User: My target is a PAS domain S-box protein from Shouchella clausii, possibly just one domain of it.

Target sequence: MYRIDLHGNIVDLNDKFMQVTGYKQEDALGKSILTYVQPDDHERLRWKLEQVKLTRRAHQCNQVRINHRYGDRVIVNCASVPIIIDNELVGITGYATNITKY

Starting minibinder, 92 residues: MSEFQKKLEEIKKELEELIKRLKNGDDPFEIQEDFFDLMVKNANLYYYYTLKKAGEYKLSEEEEEEFWKVFDMHLDFFSELNKKVEEEEKNN

Predicted structure:
């Protein structure tokens, strides 16, 4: 699970982030979530994040390729979910499942 | 019971209902729509967990443990639902 601001910058992470990417949580805070996504998938993911903001609904992006610290092949399906408090969009959180073997 | 705990119990119950629907062979595309709406409710609770980490909200150890237990249930279900949706897309 990860939390990003409305600009796509990482504001909170859990232990699963390191397990998926190989990068430490402390090194990722404040960076764009796209730093950890292969460039070919940037526009697809950016589009989905924009749809989360515009629709205020969850959107899933499939087969997102992760920049793993040690170069391992890691592919996830992720759902980006709006955080709405008192009818105000305050951020986006994400769910990811590793699908590399498929 | 705290408001956090009440909302968490509602989310867990809704998730258990979605799990049963998927096992019963109900339409995975309809379940996916309902699951995405449930994810939004869970994201609201996650926000309050992040406030607790910042010292701006109180959660008991039991509330925090239960939140992560229910989150793991969401992850497991997300994985299973993705498999069912993919199977249904190939068959159609």
């Amino acid at each position: 699970m990860y939390r990003i601001d409305l600009h796509g910058n990482i504001v909170d992470l859990n232990d699963k982030f390191m397990q998926v990417t190989g990068y430490k949580q402390e090194d990722a805070l404040g960076k764009s979530i796209l730093t950890y996504v292969q460039p070919d998938d940037h526009e697809r993911l950016r589009w989905k994040l924009e749809q989360v903001k515009l629709t205020r609904r969850a959107h899933q992006c499939n087969q997102v390729r992760i920049n793993h610290r040690y170069g391992d092949r890691v592919i996830v399906n992720c759902a980006s979910v709006p955080i709405i408090i008192d009818n105000e969009l305050v951020g986006i959180t994400g769910y990811a499942t590793n699908i590399t073997k498929y | 019971m705290s408001e956090f705990q009440k909302k968490l119990e509602e989310i867990k119950k809704e998730l258990e209902e979605l799990i049963k629907r998927l096992k019963n062979g109900d339409d995975p595309f309809e379940i996916q729509e309902d699951f995405f709406d449930l994810m939004v409710k869970n994201a609201n609770l996650y926000y309050y967990y992040t406030l607790k980490k910042a010292g701006e909200y109180k959660l008991s150890e039991e509330e925090e443990e239960e939140f992560w237990k229910v989150f793991d249930m969401h992850l497991d279900f997300f994985s299973e639902l993705n498999k069912k949706v993919e199977e249904e897309e190939k068959n159609n």

Where does the binder sit?

Reply: Its second and third helices lie across the target's strands, covering Val81, Ile83 and Tyr95 and reaching nearby Met1 and Arg3. Every structure and outcome here is computed, and none is confirmed by experiment.

User: Each round changes the template, meaning the best binder so far. Briefly: p.Trp68Phe and binding?

Reply: No predicted effect, so the template stays. Binder Trp68, in helix 3, rests against target Met1. The smaller phenylalanine loses that contact, which appears dispensable.

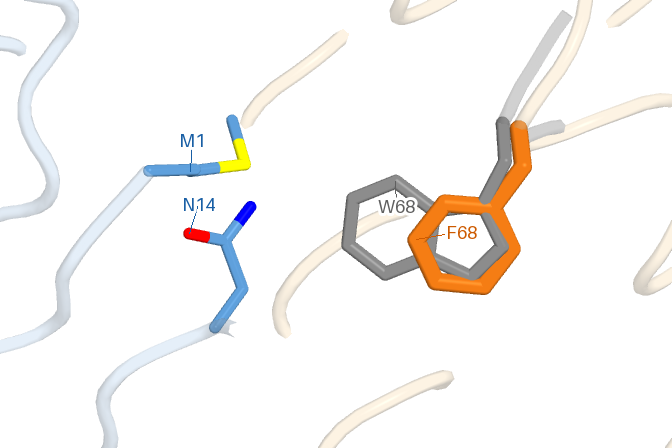
The p.Trp68Phe change near target Met1 and Asn14, with the old side chain gray, the new one orange and target residues blue. Each close-up shows one of several predicted models, with close polar atoms joined by dashes; the description keeps to bonds found in a majority of the models.

User: Does p.Leu51Ile weaken the interaction between binder and target?

Reply: No, the predicted interaction tightens, and this becomes the template. In helix 2, Leu51 has no lasting target contact, whereas isoleucine meets target Arg3 and Ile85, perhaps because it branches closer to the backbone. The backbones of binder Met39 and Ala43 also gain hydrogen bonds to target Tyr95, although binder Tyr46 leaves target Asp12 and Thr93.

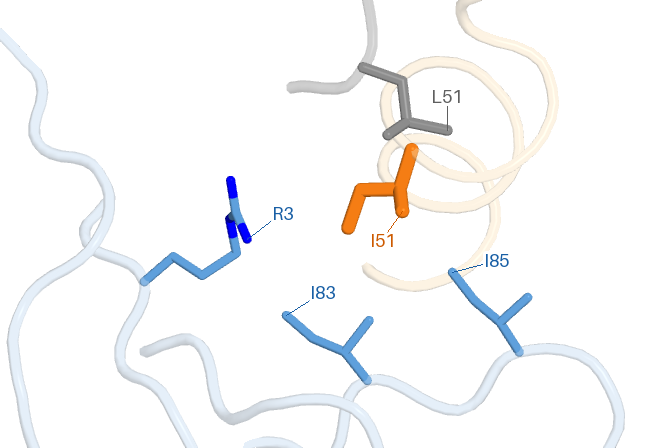
The p.Leu51Ile change with target Arg3, Ile83 and Ile85.

User: Would the p.Phe78Leu variant outcompete the template?

Reply: Plausibly not; they are modelled as evenly matched, and Phe78 stays. Its ring, on helix 3, spans target Gln60, Asn77, Cys78, Ala79 and Thr97. Leucine reaches only Thr97, and the contacts don't explain why that is tolerated.

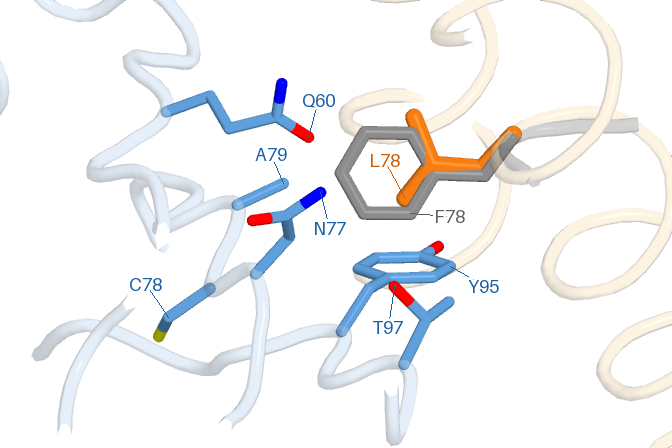
The p.Phe78Leu change with target Gln60, Asn77, Cys78, Ala79 and Thr97.

User: What's the effect of p.Met39Ile on binding?

Reply: Neutral, by prediction, so Met39 remains. This helix 2 position trades target Ala79 for Ala58 and Val81, keeping its packing and backbone hydrogen bond with Tyr95. Either hydrophobic side chain seems to serve.

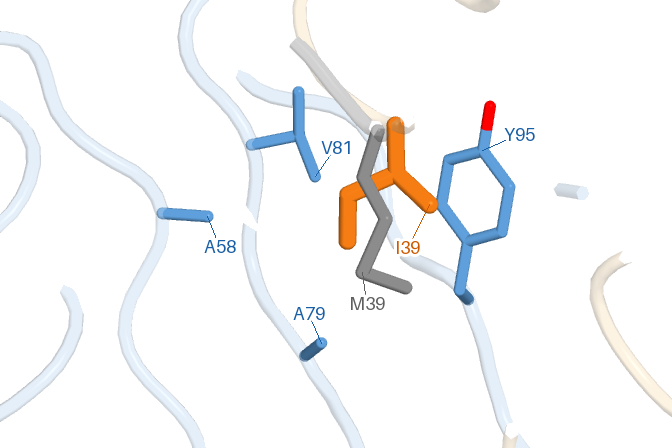
The p.Met39Ile change with target Ala58, Ala79, Val81 and Tyr95.

User: Were the binder to carry p.Tyr46Ala, how would it fare?

Reply: Far worse than the template, the prediction says. Binder Tyr46, in helix 2, only grazes target Met1, and alanine has no stable contact, which hardly explains so large a drop. However, binder Met39 and Ala43 lose their backbone hydrogen bonds to target Tyr95, so the ring may help position the helix.

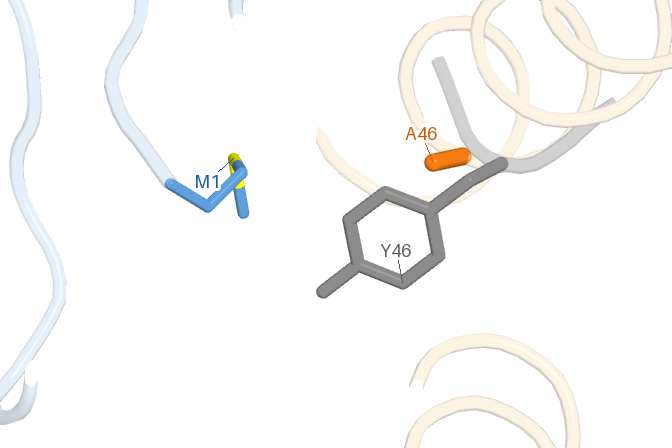
The p.Tyr46Ala change with target Met1.

User: Does p.Asn42Leu weaken binding?

Reply: Yes, it is predicted to. Binder Asn42, in helix 2, hydrogen-bonds to target Tyr95, while nonpolar leucine only brushes it. Binder Ala43 and His74 lose their Tyr95 contacts too, suggesting that the amide helps seat that tyrosine.

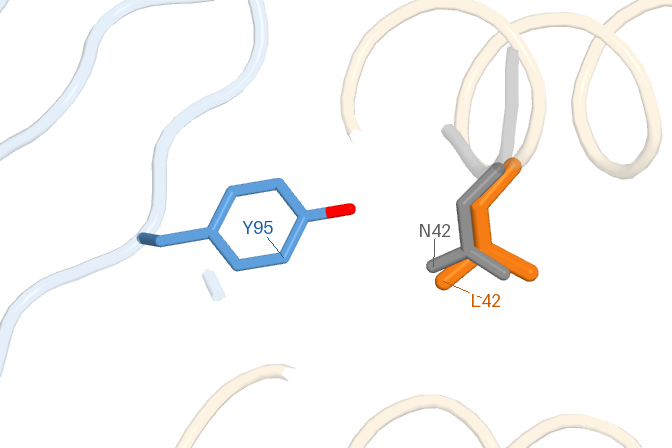
The p.Asn42Leu change with target Tyr95.

User: Briefly: p.Asn44Gln and binding?

Reply: It impairs predicted binding. Binder Asn44, in helix 2, hydrogen-bonds to the target backbone at Pro82 and Ile84. Glutamine bonds only to Ile84 and leans against it, while binder Met39 and Ala43 lose their bonds to target Tyr95. The extra methylene may nudge the helix out of place.

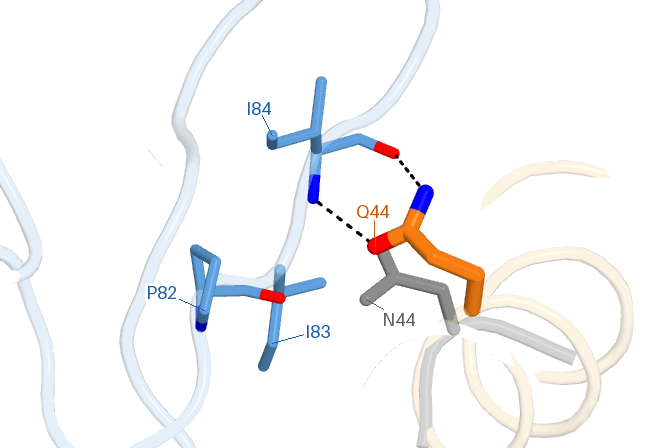
The p.Asn44Gln change with target Pro82, Ile83 and Ile84.

User: Does p.Val40Pro weaken the interaction?

Reply: Yes, the modelled interaction weakens. Binder Val40 sits against target Val81 and Pro82, and proline keeps only Val81. Lacking a backbone NH, proline may distort helix 2, which would fit binder Ala43 losing target Tyr95 and binder Asn44 losing target Pro82.

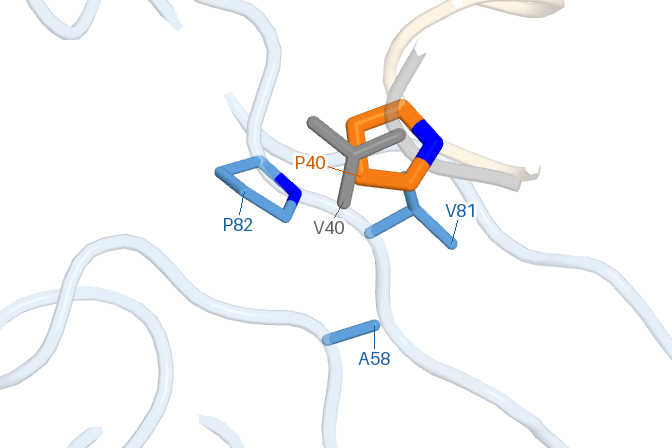
The p.Val40Pro change with target Ala58, Val81 and Pro82.

User: Would p.Ala43Ser outcompete the template?

Reply: No, it would be expected to lose. Binder Ala43, in helix 2, nestles against target Tyr95 and bonds to it through the backbone. Serine only skims target Val81, Pro82, Thr93 and Tyr95. A hydroxyl probably suits this snug, largely nonpolar spot poorly.

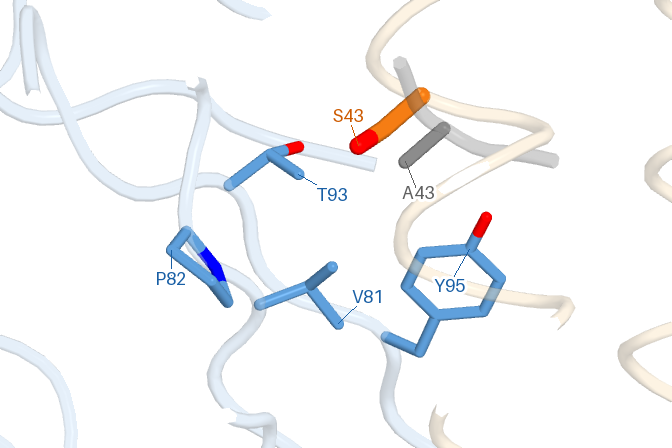
The p.Ala43Ser change with target Val81, Pro82, Thr93 and Tyr95.

User: What does p.Glu62Lys do to binding?

Reply: Neutral is the prediction, and the template stands. Neither residue at this helix 3 position holds a target contact, which probably explains why reversing the charge matters little.

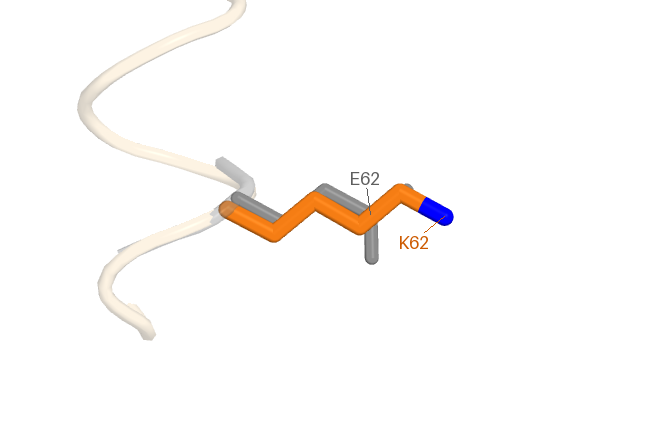
The p.Glu62Lys change, with no target residue close enough to draw.

User: Were the binder to carry p.Ile51Ser, how would it compare?

Reply: Worse than the template, by prediction. Binder Ile51 lies against target Arg3 and Ile85, while serine scarcely reaches Ile85. The bond from binder Ala43 to target Tyr95 also goes. Since leucine also trails isoleucine, both nonpolar bulk and shape seem to matter.

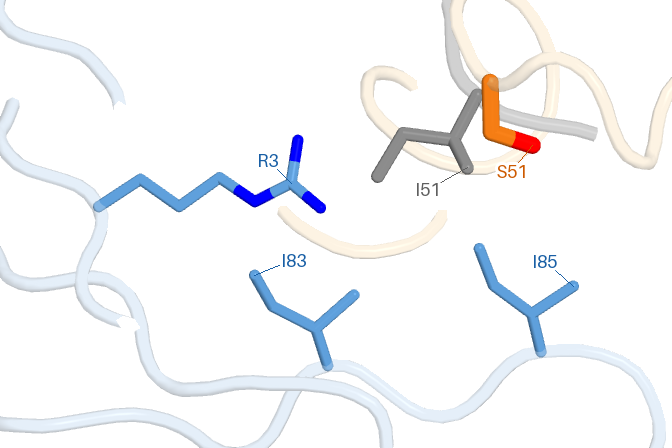
The p.Ile51Ser change with target Arg3, Ile83 and Ile85.

User: Does p.Glu33Phe weaken binding?

Reply: No, computed binding looks unaffected, and Glu33 stays. This helix 2 glutamate has no persistent target contact, whereas phenylalanine lies against target Arg57. Aromatic rings can pair well with arginine, but this contact apparently adds little.

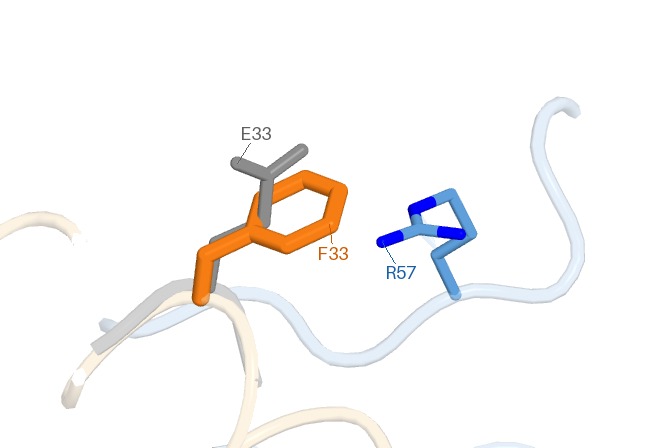
The p.Glu33Phe change with target Arg57.

User: Briefly: p.Asn44Ser and binding?

Reply: No effect is predicted, so Asn44 remains. Serine keeps the hydrogen bond to the backbone of target Ile84 and drops the one to Pro82. Glutamine drops that bond too, so its poorer showing more likely reflects its length.

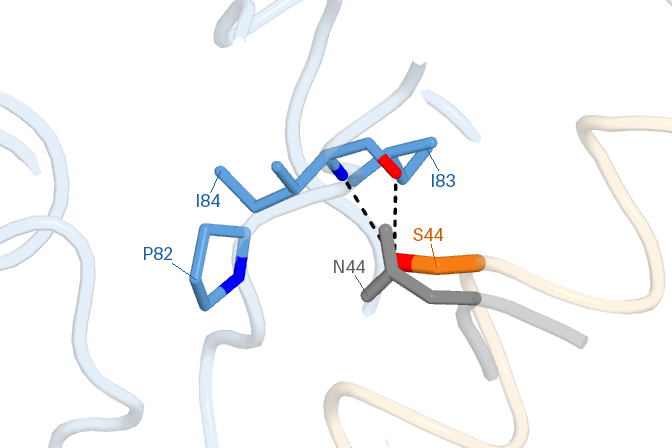
The p.Asn44Ser change with target Pro82, Ile83 and Ile84.

User: Does p.Tyr47Phe weaken the interaction?

Reply: No, the modelled interaction is essentially unaffected, and Tyr47 stays. From helix 2, either ring contacts target Met1, Arg3, Ile83 and Thr93. Phenylalanine gives up the hydrogen bond to Thr93, which therefore seems expendable.

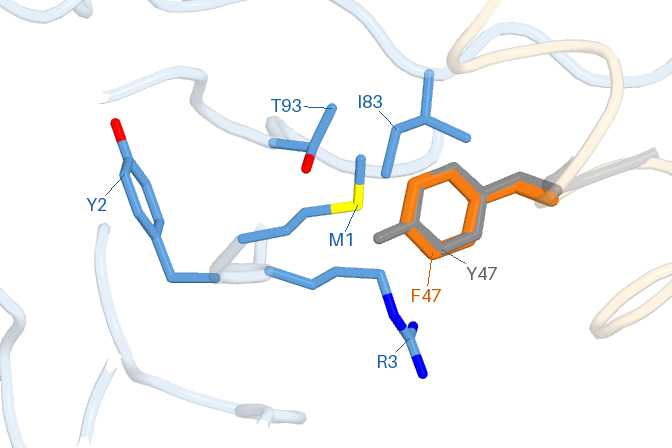
The p.Tyr47Phe change with target Met1, Arg3, Ile83 and Thr93.

User: Would p.Phe71Tyr outcompete the template?

Reply: Yes, it is predicted to, and it becomes the new template. The helix 3 ring still rests on target Met1 and Tyr95, and now adds a hydrogen bond to the backbone of target Gly94. The hydroxyl probably helps by finding a polar partner without sacrificing packing.

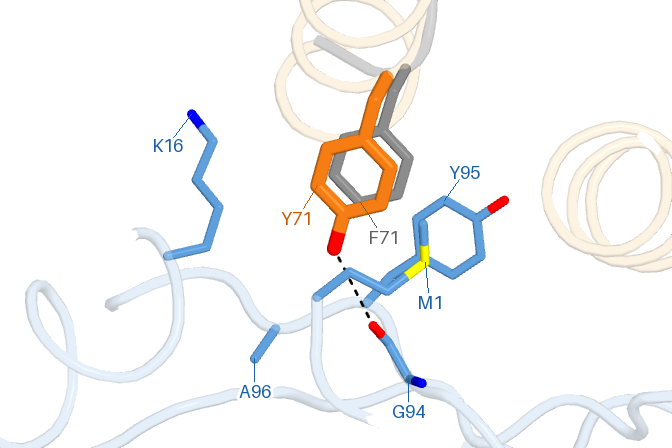
The p.Phe71Tyr change with target Met1, Gly94 and Tyr95.

User: What's the effect of p.Tyr47Met on binding?

Reply: Neutral, as computed, so Tyr47 remains. Methionine touches target Met1, Arg3, Ile83 and Thr93 just as tyrosine does, suggesting that hydrophobic bulk suffices without a ring.

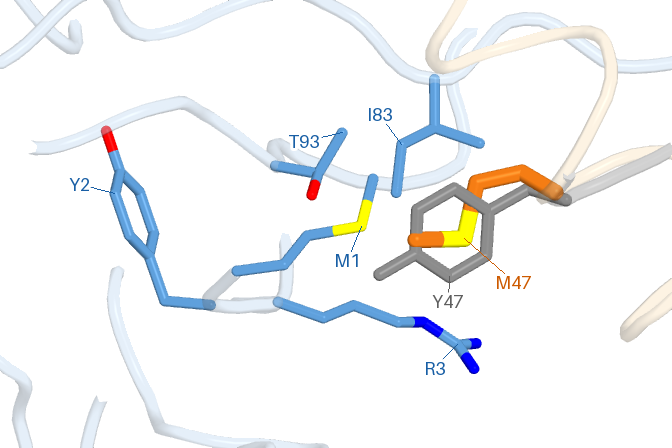
The p.Tyr47Met change with target Met1, Arg3, Ile83 and Thr93.

User: Were the current template to carry p.Trp68Phe, how would it fare?

Reply: Likely on par, according to the prediction, so Trp68 stays. Tryptophan now contacts target Met1 and Asn14, and phenylalanine retains only Met1. As in the first round, the larger ring seems to offer little extra.

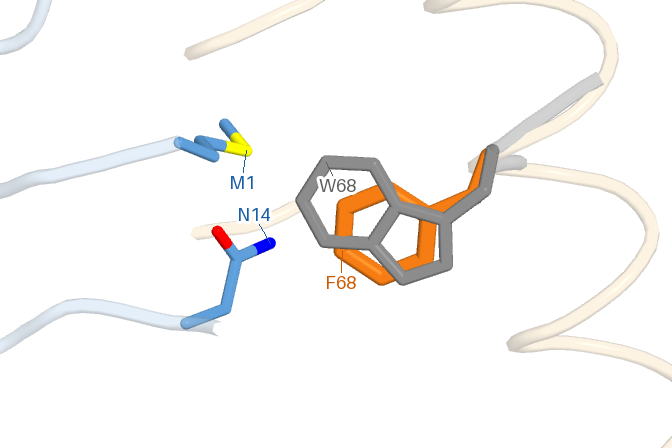
The p.Trp68Phe change with target Met1 and Asn14.

User: Which design comes out best, and what does this target want from a binder?

Reply: The best carries p.Leu51Ile and p.Phe71Tyr. It is predicted to bind far better than the start, with a confidently modelled interface.

Final sequence: MSEFQKKLEEIKKELEELIKRLKNGDDPFEIQEDFFDLMVKNANLYYYYTIKKAGEYKLSEEEEEEFWKVYDMHLDFFSELNKKVEEEEKNN

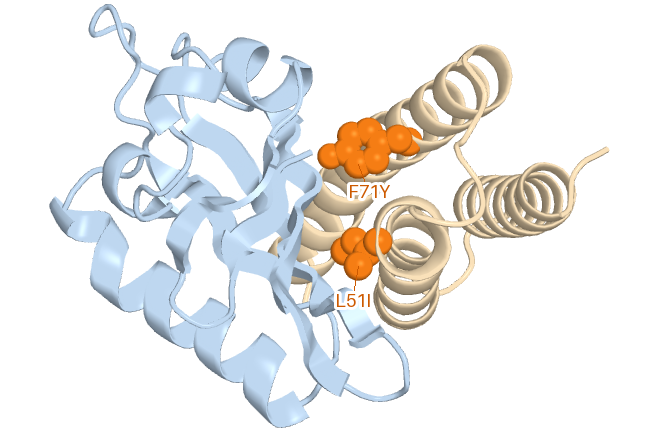
The final complex, with the target pale blue, the binder pale orange and the changed binder side chains, Ile51 and Tyr71, as orange spheres.

The predictions favor a binder that surrounds target Tyr95, with a hydrophobic side chain at binder position 39, asparagine at 42, alanine at 43 and a tyrosine at 71 that also reaches the target backbone. Every change that fares worse loses the hydrogen bond from binder Ala43 to target Tyr95, though that does not prove it is the cause.

Elsewhere on binder helix 2, they favor valine at 40, a short polar side chain at 44, hydrophobic bulk at 47 and isoleucine at 51. Binder Tyr46 is worth keeping despite its faint direct contact, while positions 33, 62, 68 and 78 tolerate the replacements tried.

They argue against proline at binder position 40, leucine at 42, a hydroxyl at 43, a longer amide at 44, and small side chains at 46 or 51.